# Mutational analysis of a nanobody designed against a RelE/ParE family toxin

The nanobody (VHH) covered a patch of β-strands, adjoining loops and a helix edge on its target, a type II toxin-antitoxin system RelE/ParE family toxin from Streptosporangiales. All structures and binding outcomes here were computed, and none was measured experimentally.

Target sequence: MYAVHVGSEVAEAQIDDLSDPEVDVLLEIYEVLRLTPGNGRMLSPRGNMYVWDYKGISVTYILLAEQGEVAVLRVDRFPV

Starting nanobody: QVQLVESGGGMVQPGGSLRLSCAASGFTFSDYEMAWVRRAPGKGPEWVSTISPSGGDTYYADSVKGRFTISRDNAKNTLYLQMNSLKPEDTALYYCARLLFDDDGYDYPYDIYWGQGTQVTVSS

A model of the two together, with the target as the first chain:
């Protein structure tokens, strides 16, 4: 199980701007990232950077496997 | 403040070509790995290509390898993507992205930026 935390000021600002329903979606994504963060779509083959998409929210994150951590770098909306 | 402005998108027929540009400002462009990321309708971001700070190393997603060429002009603070043999599957909003600072890896905070995107539409 991984510890999920916000790892950037960009993500902090994006999360602050979410509506209550969008926060609920984000929390569902966090549950997945705590369990299986390696199943995300790789955003760069040179790093451990991944994306998880769910219900119009995209979370971009770094998987810190040796530390057992996930650092959330962006939270973006996209039209479904 | 970091600014990335993409341009060069448009509508093109299958088999056509486009060249995208990205004007960068507000940071030392030559210190950063840069990337192109695209978002197809109804999908999240997908990695397309990455270029090292010097331009000496380039990387491509399998879906674009052999058709797309990433380049940069550090004197002009500009990133490019040459897209040839375009397919309908390449239809997307294309973003220029500044990735993590090369020397420090992932020192907190890790801010990733991309611009507003430029639309590429491949349709007959």
């Amino acid at each position: 199980m991984y510890a999920v935390h916000v790892g950037s000021e960009v993500a902090e600002a994006q999360i602050d701007d979410l509506s209550d329903p969008e926060v609920d979606v984000l929390l569902e994504i966090y549950e997945v990232l705590r369990l299986t963060p390696g199943n995300g779509r790789m955003l760069s083959p040179r790093g451990n950077m991944y994306v998880w998409d769910y219900k119009g929210i995209s979370v971009t994150y770094i998987l810190l496997a040796e530390q057992g951590e996930v650092a959330v770098l962006r939270v973006d909306r996209f039209p479904v | 403040q970091v600014q990335l402005v993409e341009s060069g998108g448009g509508m093109v027929q299958p088999g056509g070509s486009l060249r995208l540009s990205c004007a960068a400002s507000g940071f030392t462009f030559s210190d950063y790995e840069m990337a192109w990321v695209r978002r197809a309708p109804g999908k999240g971001p997908e990695w397309v290509s990455t270029i090292s700070p010097s331009g000496g190393d380039t990387y491509y997603a399998d879906s674009v390898k052999g058709r797309f060429t990433i380049s940069r002009d550090n004197a002009k603070n500009t990133l490019y993507l040459q897209m040839n043999s375009l397919k309908p599957e390449d239809t997307a909003l294309y973003y220029c992205a500044r990735l993590l600072f090369d020397d420090d890896g992932y020192d907190y905070p890790y801010d990733i930026y991309w611009g507003q995107g430029t639309q590429v539409t491949v349709s007959s």

Numbering is sequential along each chain and follows no antibody scheme. Mutations were made only in the binder, and each variant was compared with the parent sequence, the best design at that point.

## 1. Positions 33 and 111

E to Q at position 33 (CDR1), with D to V at position 111 (CDR3), was predicted to impair binding. E33 had formed a salt bridge with target R46, and D111 had hydrogen-bonded to the backbone of target E9 and V10. The variant could not be placed reliably, and the mutations' effects were not separable.

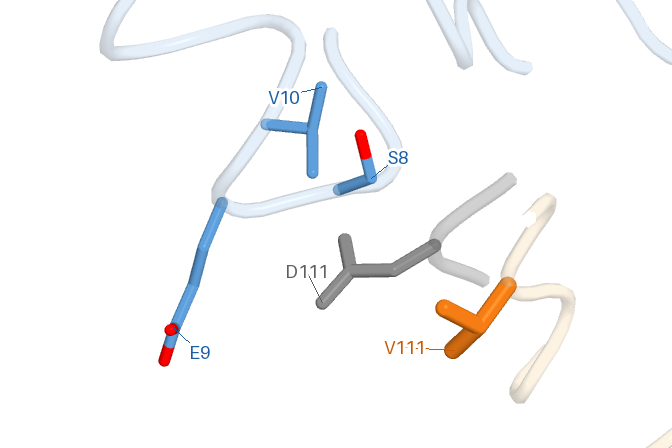
D to V at position 111 is shown near target S8, E9 and V10, with the old side chain gray, the new one orange and target residues blue. In every panel, a dashed line is a polar contact in that particular model; only those that persist from model to model count as bonds in the text.

## 2. Positions 100 and 108

The modelled interaction got weaker with L to Q at position 100 and Y to N at position 108, both in CDR3. L100 had rested against target M49, and Y108 against target G7. No dependable pose emerged, so the loss of nonpolar surface was only a plausible cause.

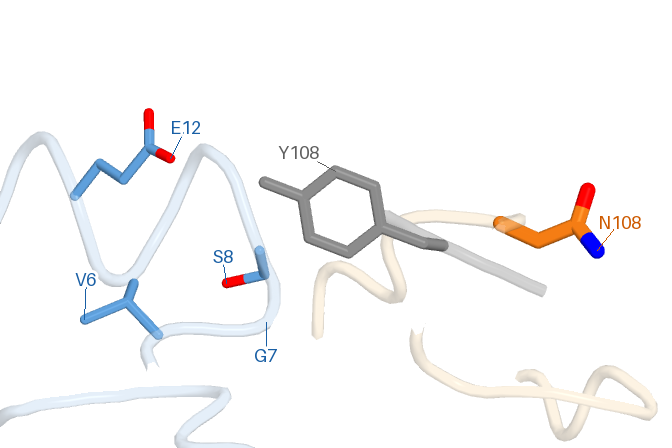
Y to N at position 108 appears with target V6, G7, S8 and E12.

## 3. Position 111

D to R at position 111 impaired predicted binding. Arginine offered a charge complementary to nearby target E9, yet the binder's placement became uncertain. The aspartate's hydrogen bonds to the target backbone may have outweighed its repulsion from E9.

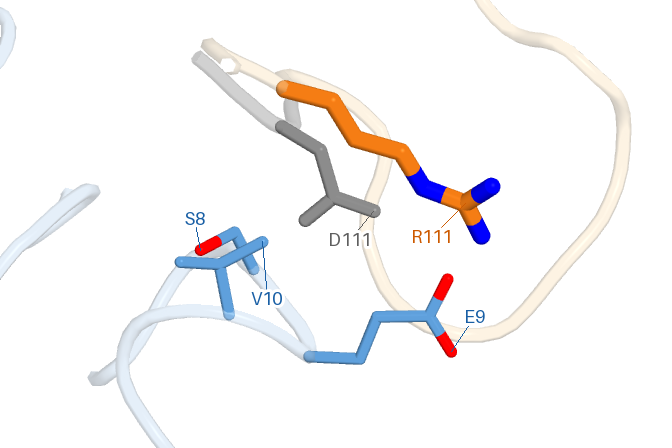
D to R at position 111 is drawn beside target S8, E9 and V10.

## 4. Positions 99 and 106

L to F at position 99 and Y to I at position 106, both in CDR3, were together predicted to improve binding. L99 had only grazed target S44, whereas F99 lay against S44 and M49. I106 kept little of the tyrosine's contact with target L64, and E33 stopped packing against target R46. The added aromatic packing was a likely benefit, although neither mutation was isolated. Both were carried forward.

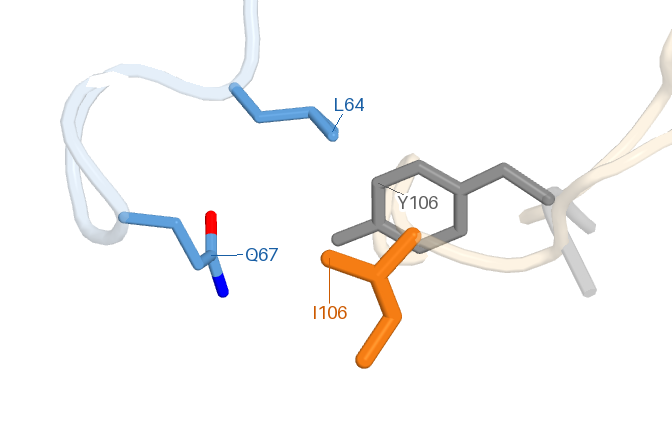
Y to I at position 106 is shown with target L64 and Q67, the old binder overlaid on the new pose.

## 5. Position 111

With D to W at position 111, the modelled interaction got much weaker. The variant had no reliable pose, but a bulky indole probably could not replace the aspartate's hydrogen bond to the backbone of target E9.

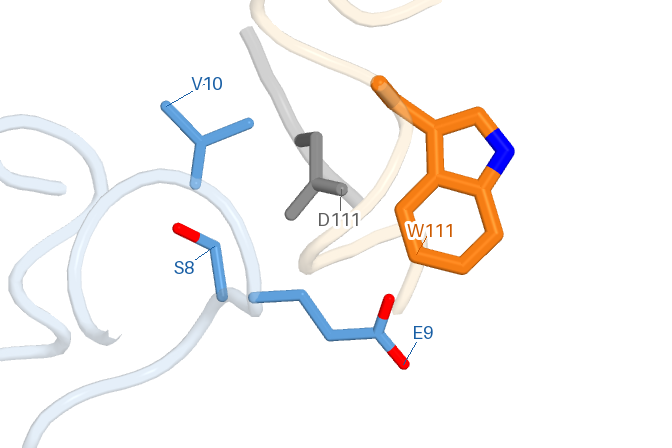
D to W at position 111 appears with target S8, E9 and V10, the variant overlaid on the earlier pose.

## 6. Position 100

L to F at position 100 strengthened the modelled interaction and entered the parent sequence. Leucine had contacted target I62 and L73, while phenylalanine contacted M49 and I62. The broad ring may have fitted these hydrophobic strand residues more closely.

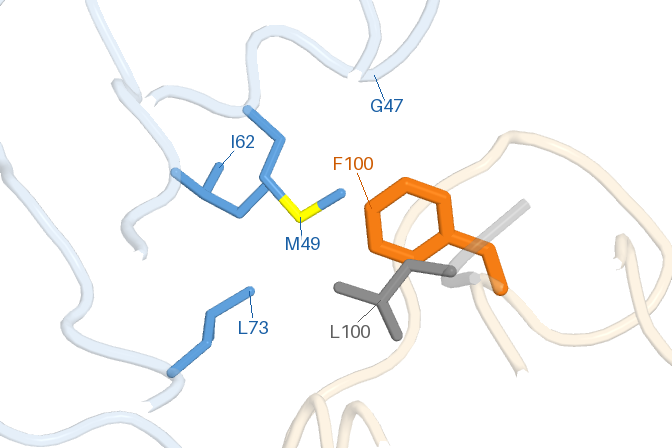
L to F at position 100 is shown with target G47, M49, I62 and L73.

## 7. Position 103

D to G at position 103, in CDR3, was predicted to improve binding and was retained. The aspartate had no persistent target contact, and glycine merely brushed target R46. Elsewhere, F99 gained packing against target L43, while Y110 lost contact with target L73. Direct contacts did not explain the gain, though glycine may have let the loop settle differently.

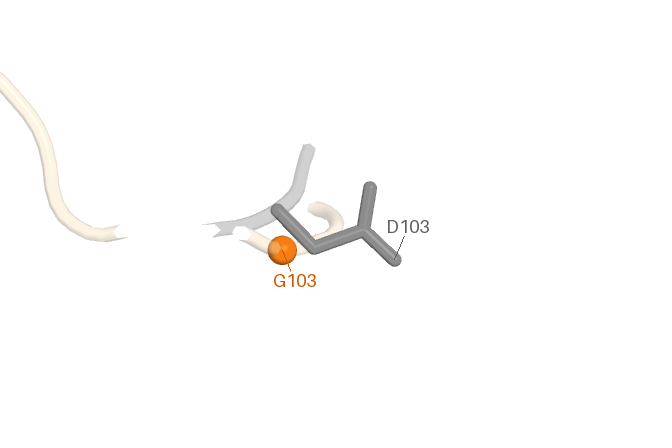
D to G at position 103 is shown, with no target residue near enough to draw.

## 8. Position 100

F to I at position 100 was predicted to impair binding greatly. The ring had packed against target R46, M49 and I62, but isoleucine only skimmed R46 and M49. Hydrophobicity without the ring's reach appeared insufficient.

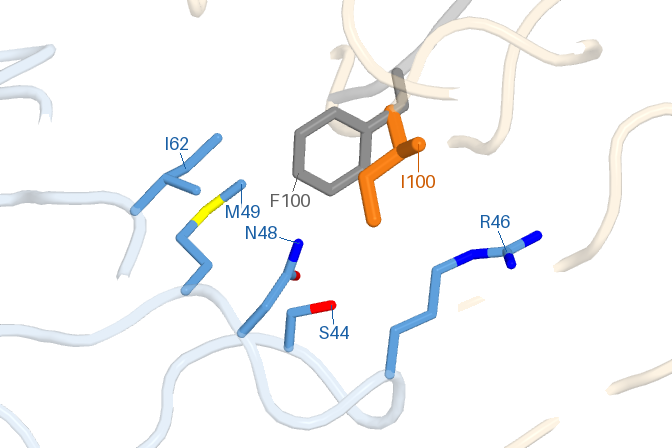
F to I at position 100 appears with target S44, R46, N48, M49 and I62.

## 9. Positions 100 and 112

Combining F to L at position 100 with I to L at position 112, also in CDR3, weakened the modelled interaction. L100 kept none of the ring's contacts. L112 lost target M49 but still packed against L73 and R74 and kept its backbone hydrogen bond to R74. Reduced coverage of target M49 may have contributed.

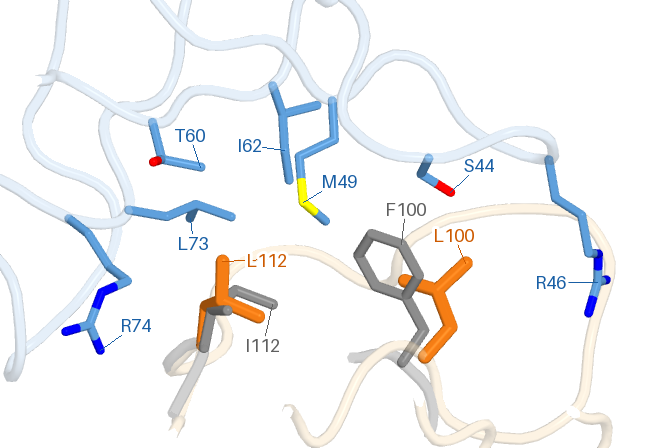
F to L at position 100 and I to L at position 112 are shown with target residues including M49, I62, L73 and R74.

## 10. Position 112

Alone, I to L at position 112 left predicted binding essentially unchanged and was not adopted. Contact with target M49 again disappeared, while the interactions with L73 and R74 remained. This pointed to position 100 as the source of the preceding variant's decline.

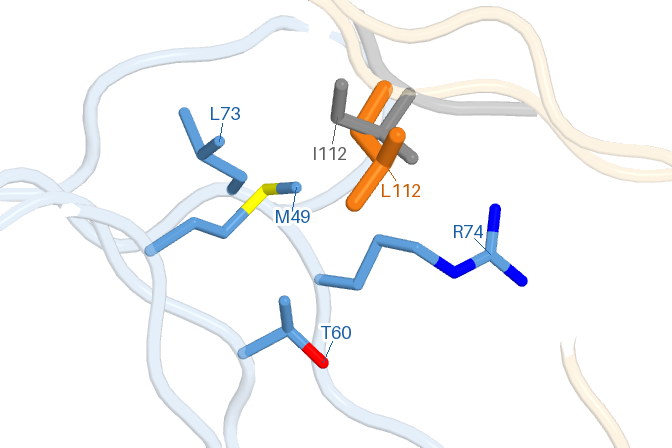
I to L at position 112 is drawn with target M49, T60, L73 and R74.

## 11. Position 99

The modelled interaction got far weaker with F to D at position 99. Aspartate hydrogen-bonded to target S44 and still touched M49, but lost L43. Among other shifts, D111 lost its hydrogen bond to the backbone of target V10. The new polar bond apparently could not offset replacing a ring with a charge on a largely nonpolar patch.

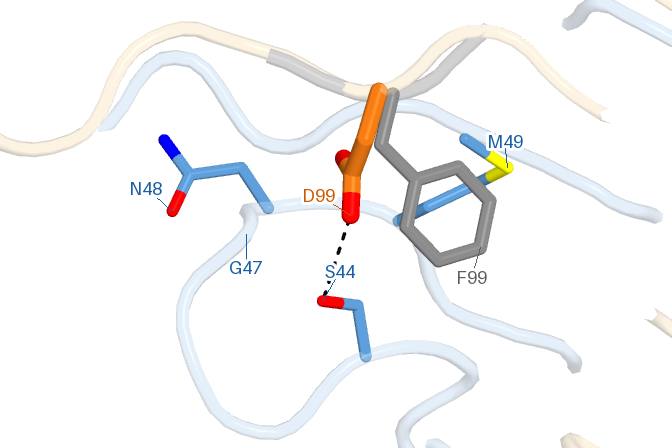
F to D at position 99 appears with target S44, G47, N48 and M49, the old binder overlaid on the new pose.

## 12. Position 108

Y to D at position 108 sharply impaired predicted binding. Tyrosine had covered target G7, A71 and L73, whereas aspartate made no lasting contact, probably being too short and polar for that surface. New packing of Y110 against target I62 and L73 did not compensate.

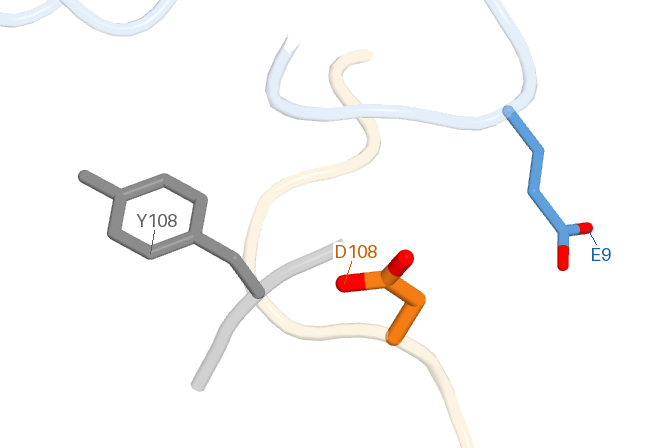
Y to D at position 108 is shown with target E9, the old binder overlaid on the new pose.

## 13. Positions 108 and 109

Y to E at position 108, with P to A at neighbouring position 109, made the modelled interaction much weaker. The tyrosine's contacts vanished, as did the proline's packing against target S8 and E9. Given variant 12, losing the ring might have sufficed, leaving the proline's share uncertain.

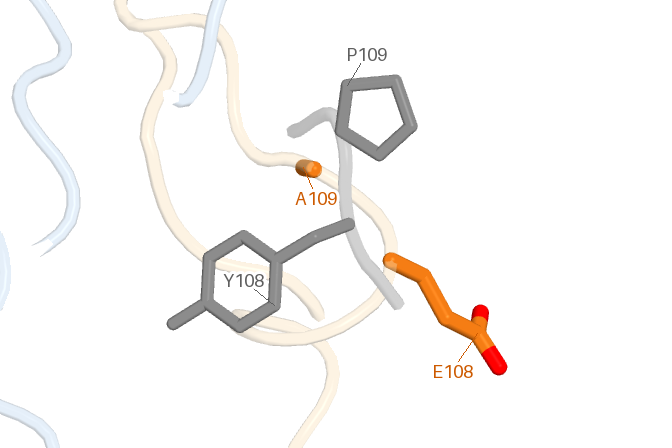
Y to E at position 108 and P to A at position 109 are shown with the old binder overlaid on the new pose and no target residue within drawing range.

## 14. Position 111

D to R at position 111, now in the updated parent sequence, was predicted to impair binding severely. Arginine formed a salt bridge with target E9 but gave up the hydrogen bonds to S8 and the backbone of E9 and V10. The backbone hydrogen bond between Y110 and target G7 also broke. This helix edge seemed to favor a short hydrogen-bond acceptor over an opposite charge.

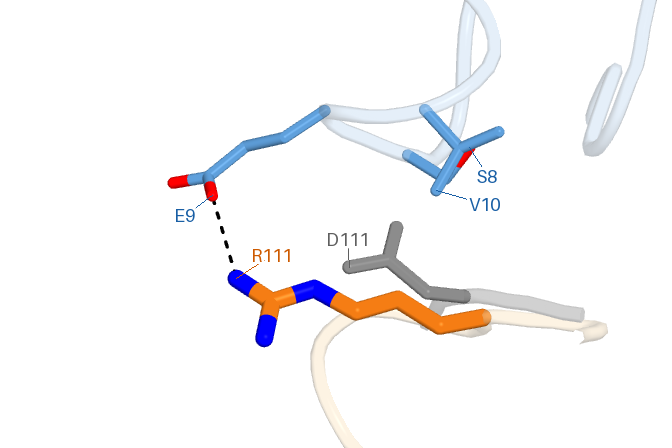
D to R at position 111 appears beside target S8, E9 and V10.

## 15. Position 110

Y to L at position 110, in CDR3, made no appreciable difference to predicted binding, and the parent sequence was kept. Leucine preserved the backbone bond to target G7 and added packing against L73, while W114 gained contact with target D76. Position 110 seemed to contribute mainly through its backbone.

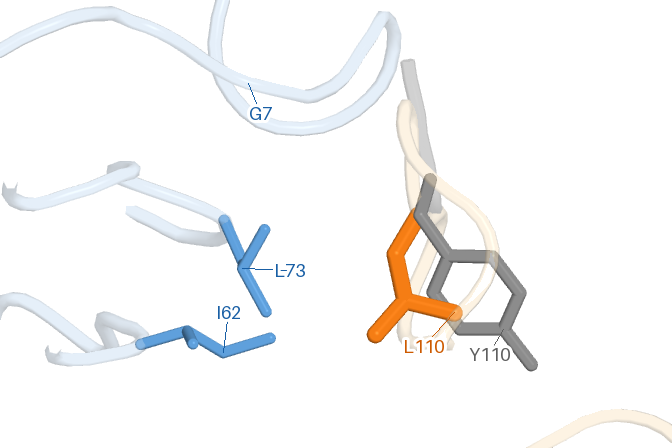
Y to L at position 110 is drawn with target G7, I62 and L73.

## 16. Positions 109 and 111

P to N at position 109 and D to H at position 111 greatly weakened the modelled interaction. N109 lost the proline's contacts. H111 lay against target S8, E9 and V10 without the aspartate's hydrogen bonds, and Y110 lost its bond to target G7. Packing apparently could not replace this polar network, though either mutation could have contributed.

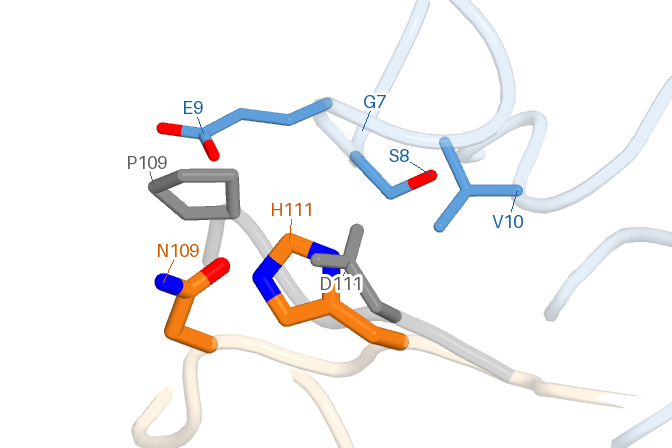
P to N at position 109 and D to H at position 111 appear with target G7, S8, E9 and V10.

## 17. Position 100

Predicted binding fell steeply with F to S at position 100. Serine, small and polar, kept none of the packing against target R46, M49 and I62, which probably accounted for the decline. Y110 also lost its bond to target G7, although binder G44 gained a backbone hydrogen bond to target D53.

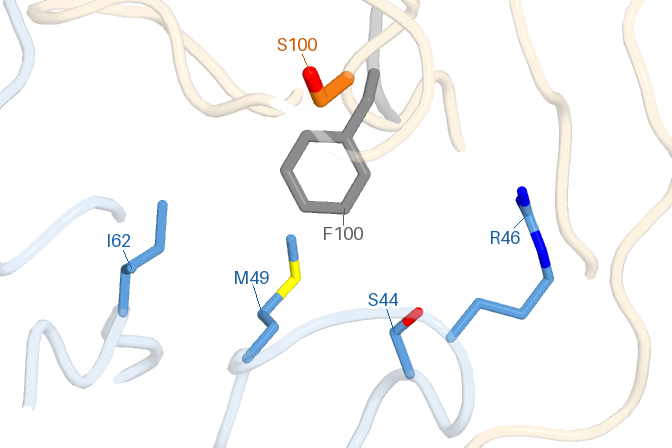
F to S at position 100 is shown with target S44, R46, M49 and I62.

## 18. Positions 103 and 109

G to W at position 103, with P to Q at position 109, was predicted to impair binding. Neither new side chain engaged the target consistently, and hydrogen bonds from Y110 to target G7 and from D111 to target V10 were lost. Glycine and proline both shape backbones, so either replacement may have disturbed the loop.

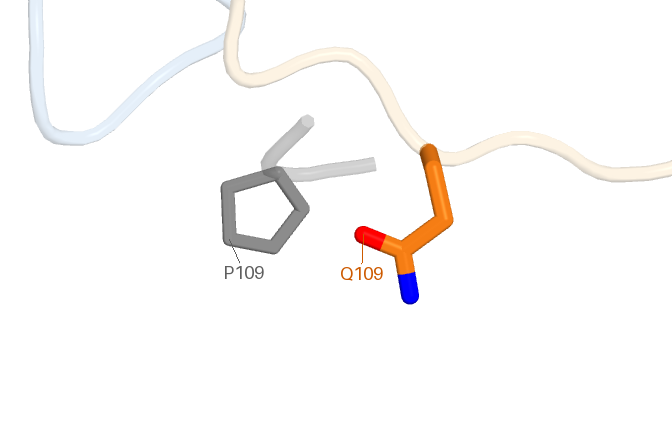
P to Q at position 109 is shown with the old binder overlaid on the new pose and no target residue close enough to draw.

## 19. Position 100

F to L at position 100, on its own, made the modelled interaction much weaker. Leucine reached target I62 but not R46 or M49, and Y110 lost its bond to target G7. This supported a preference for the ring, although the contacts did not explain why the decline exceeded that of variant 9.

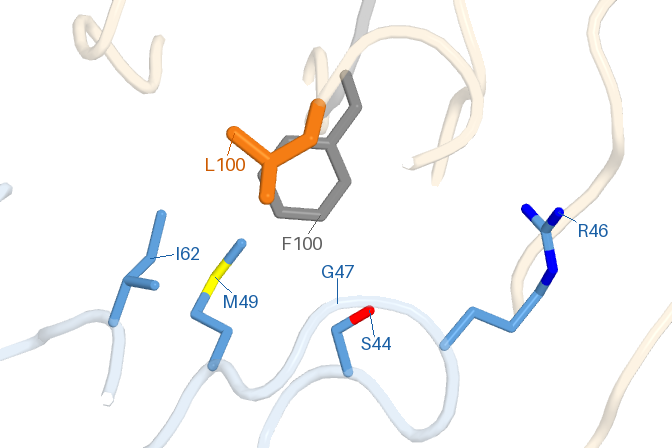
F to L at position 100 appears with target S44, R46, G47, M49 and I62.

## The resulting design and the target's preferences

Variant 7 was the best design, carrying L to F at positions 99 and 100, D to G at position 103 and Y to I at position 106. Its predicted binding was far better than that of the starting nanobody, and its interface was modelled with moderate confidence.

Final nanobody: QVQLVESGGGMVQPGGSLRLSCAASGFTFSDYEMAWVRRAPGKGPEWVSTISPSGGDTYYADSVKGRFTISRDNAKNTLYLQMNSLKPEDTALYYCARFFFDGDGIDYPYDIYWGQGTQVTVSS

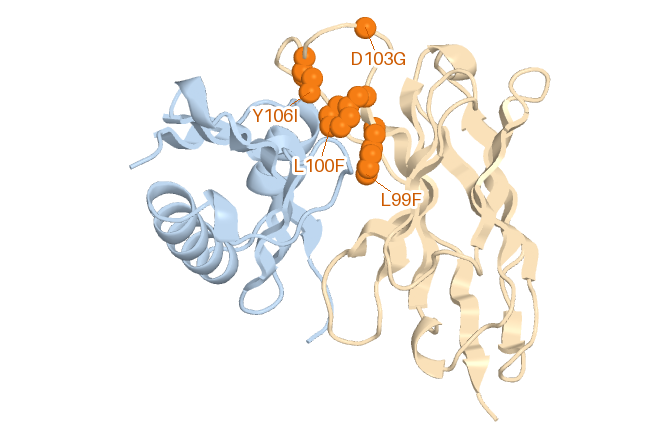
The final complex is shown with the target pale blue, the binder pale orange and side chains that differ from the start as orange spheres.

The predictions favored aromatic CDR3 side chains over the target's nonpolar surface: F99 against target L43 and M49, F100 against target R46, M49 and I62, and Y108 against target G7, A71 and L73. They also favored aspartate at position 111, hydrogen-bonded to target S8 and the helix backbone despite the like charge of E9. Glycine suited position 103. Proline appeared useful at 109, although it was never mutated alone, and positions 110 and 112 tolerated leucine with their backbone hydrogen bonds intact. Outside CDR3, binder E33 paired with target R46, and framework residues V37, R39, P45, W47 and W114 supplied contacts whose importance went untested.

The predictions disfavored smaller side chains at position 100, acidic ones at 99 or 108, and every replacement tried for D111, even one that formed a salt bridge.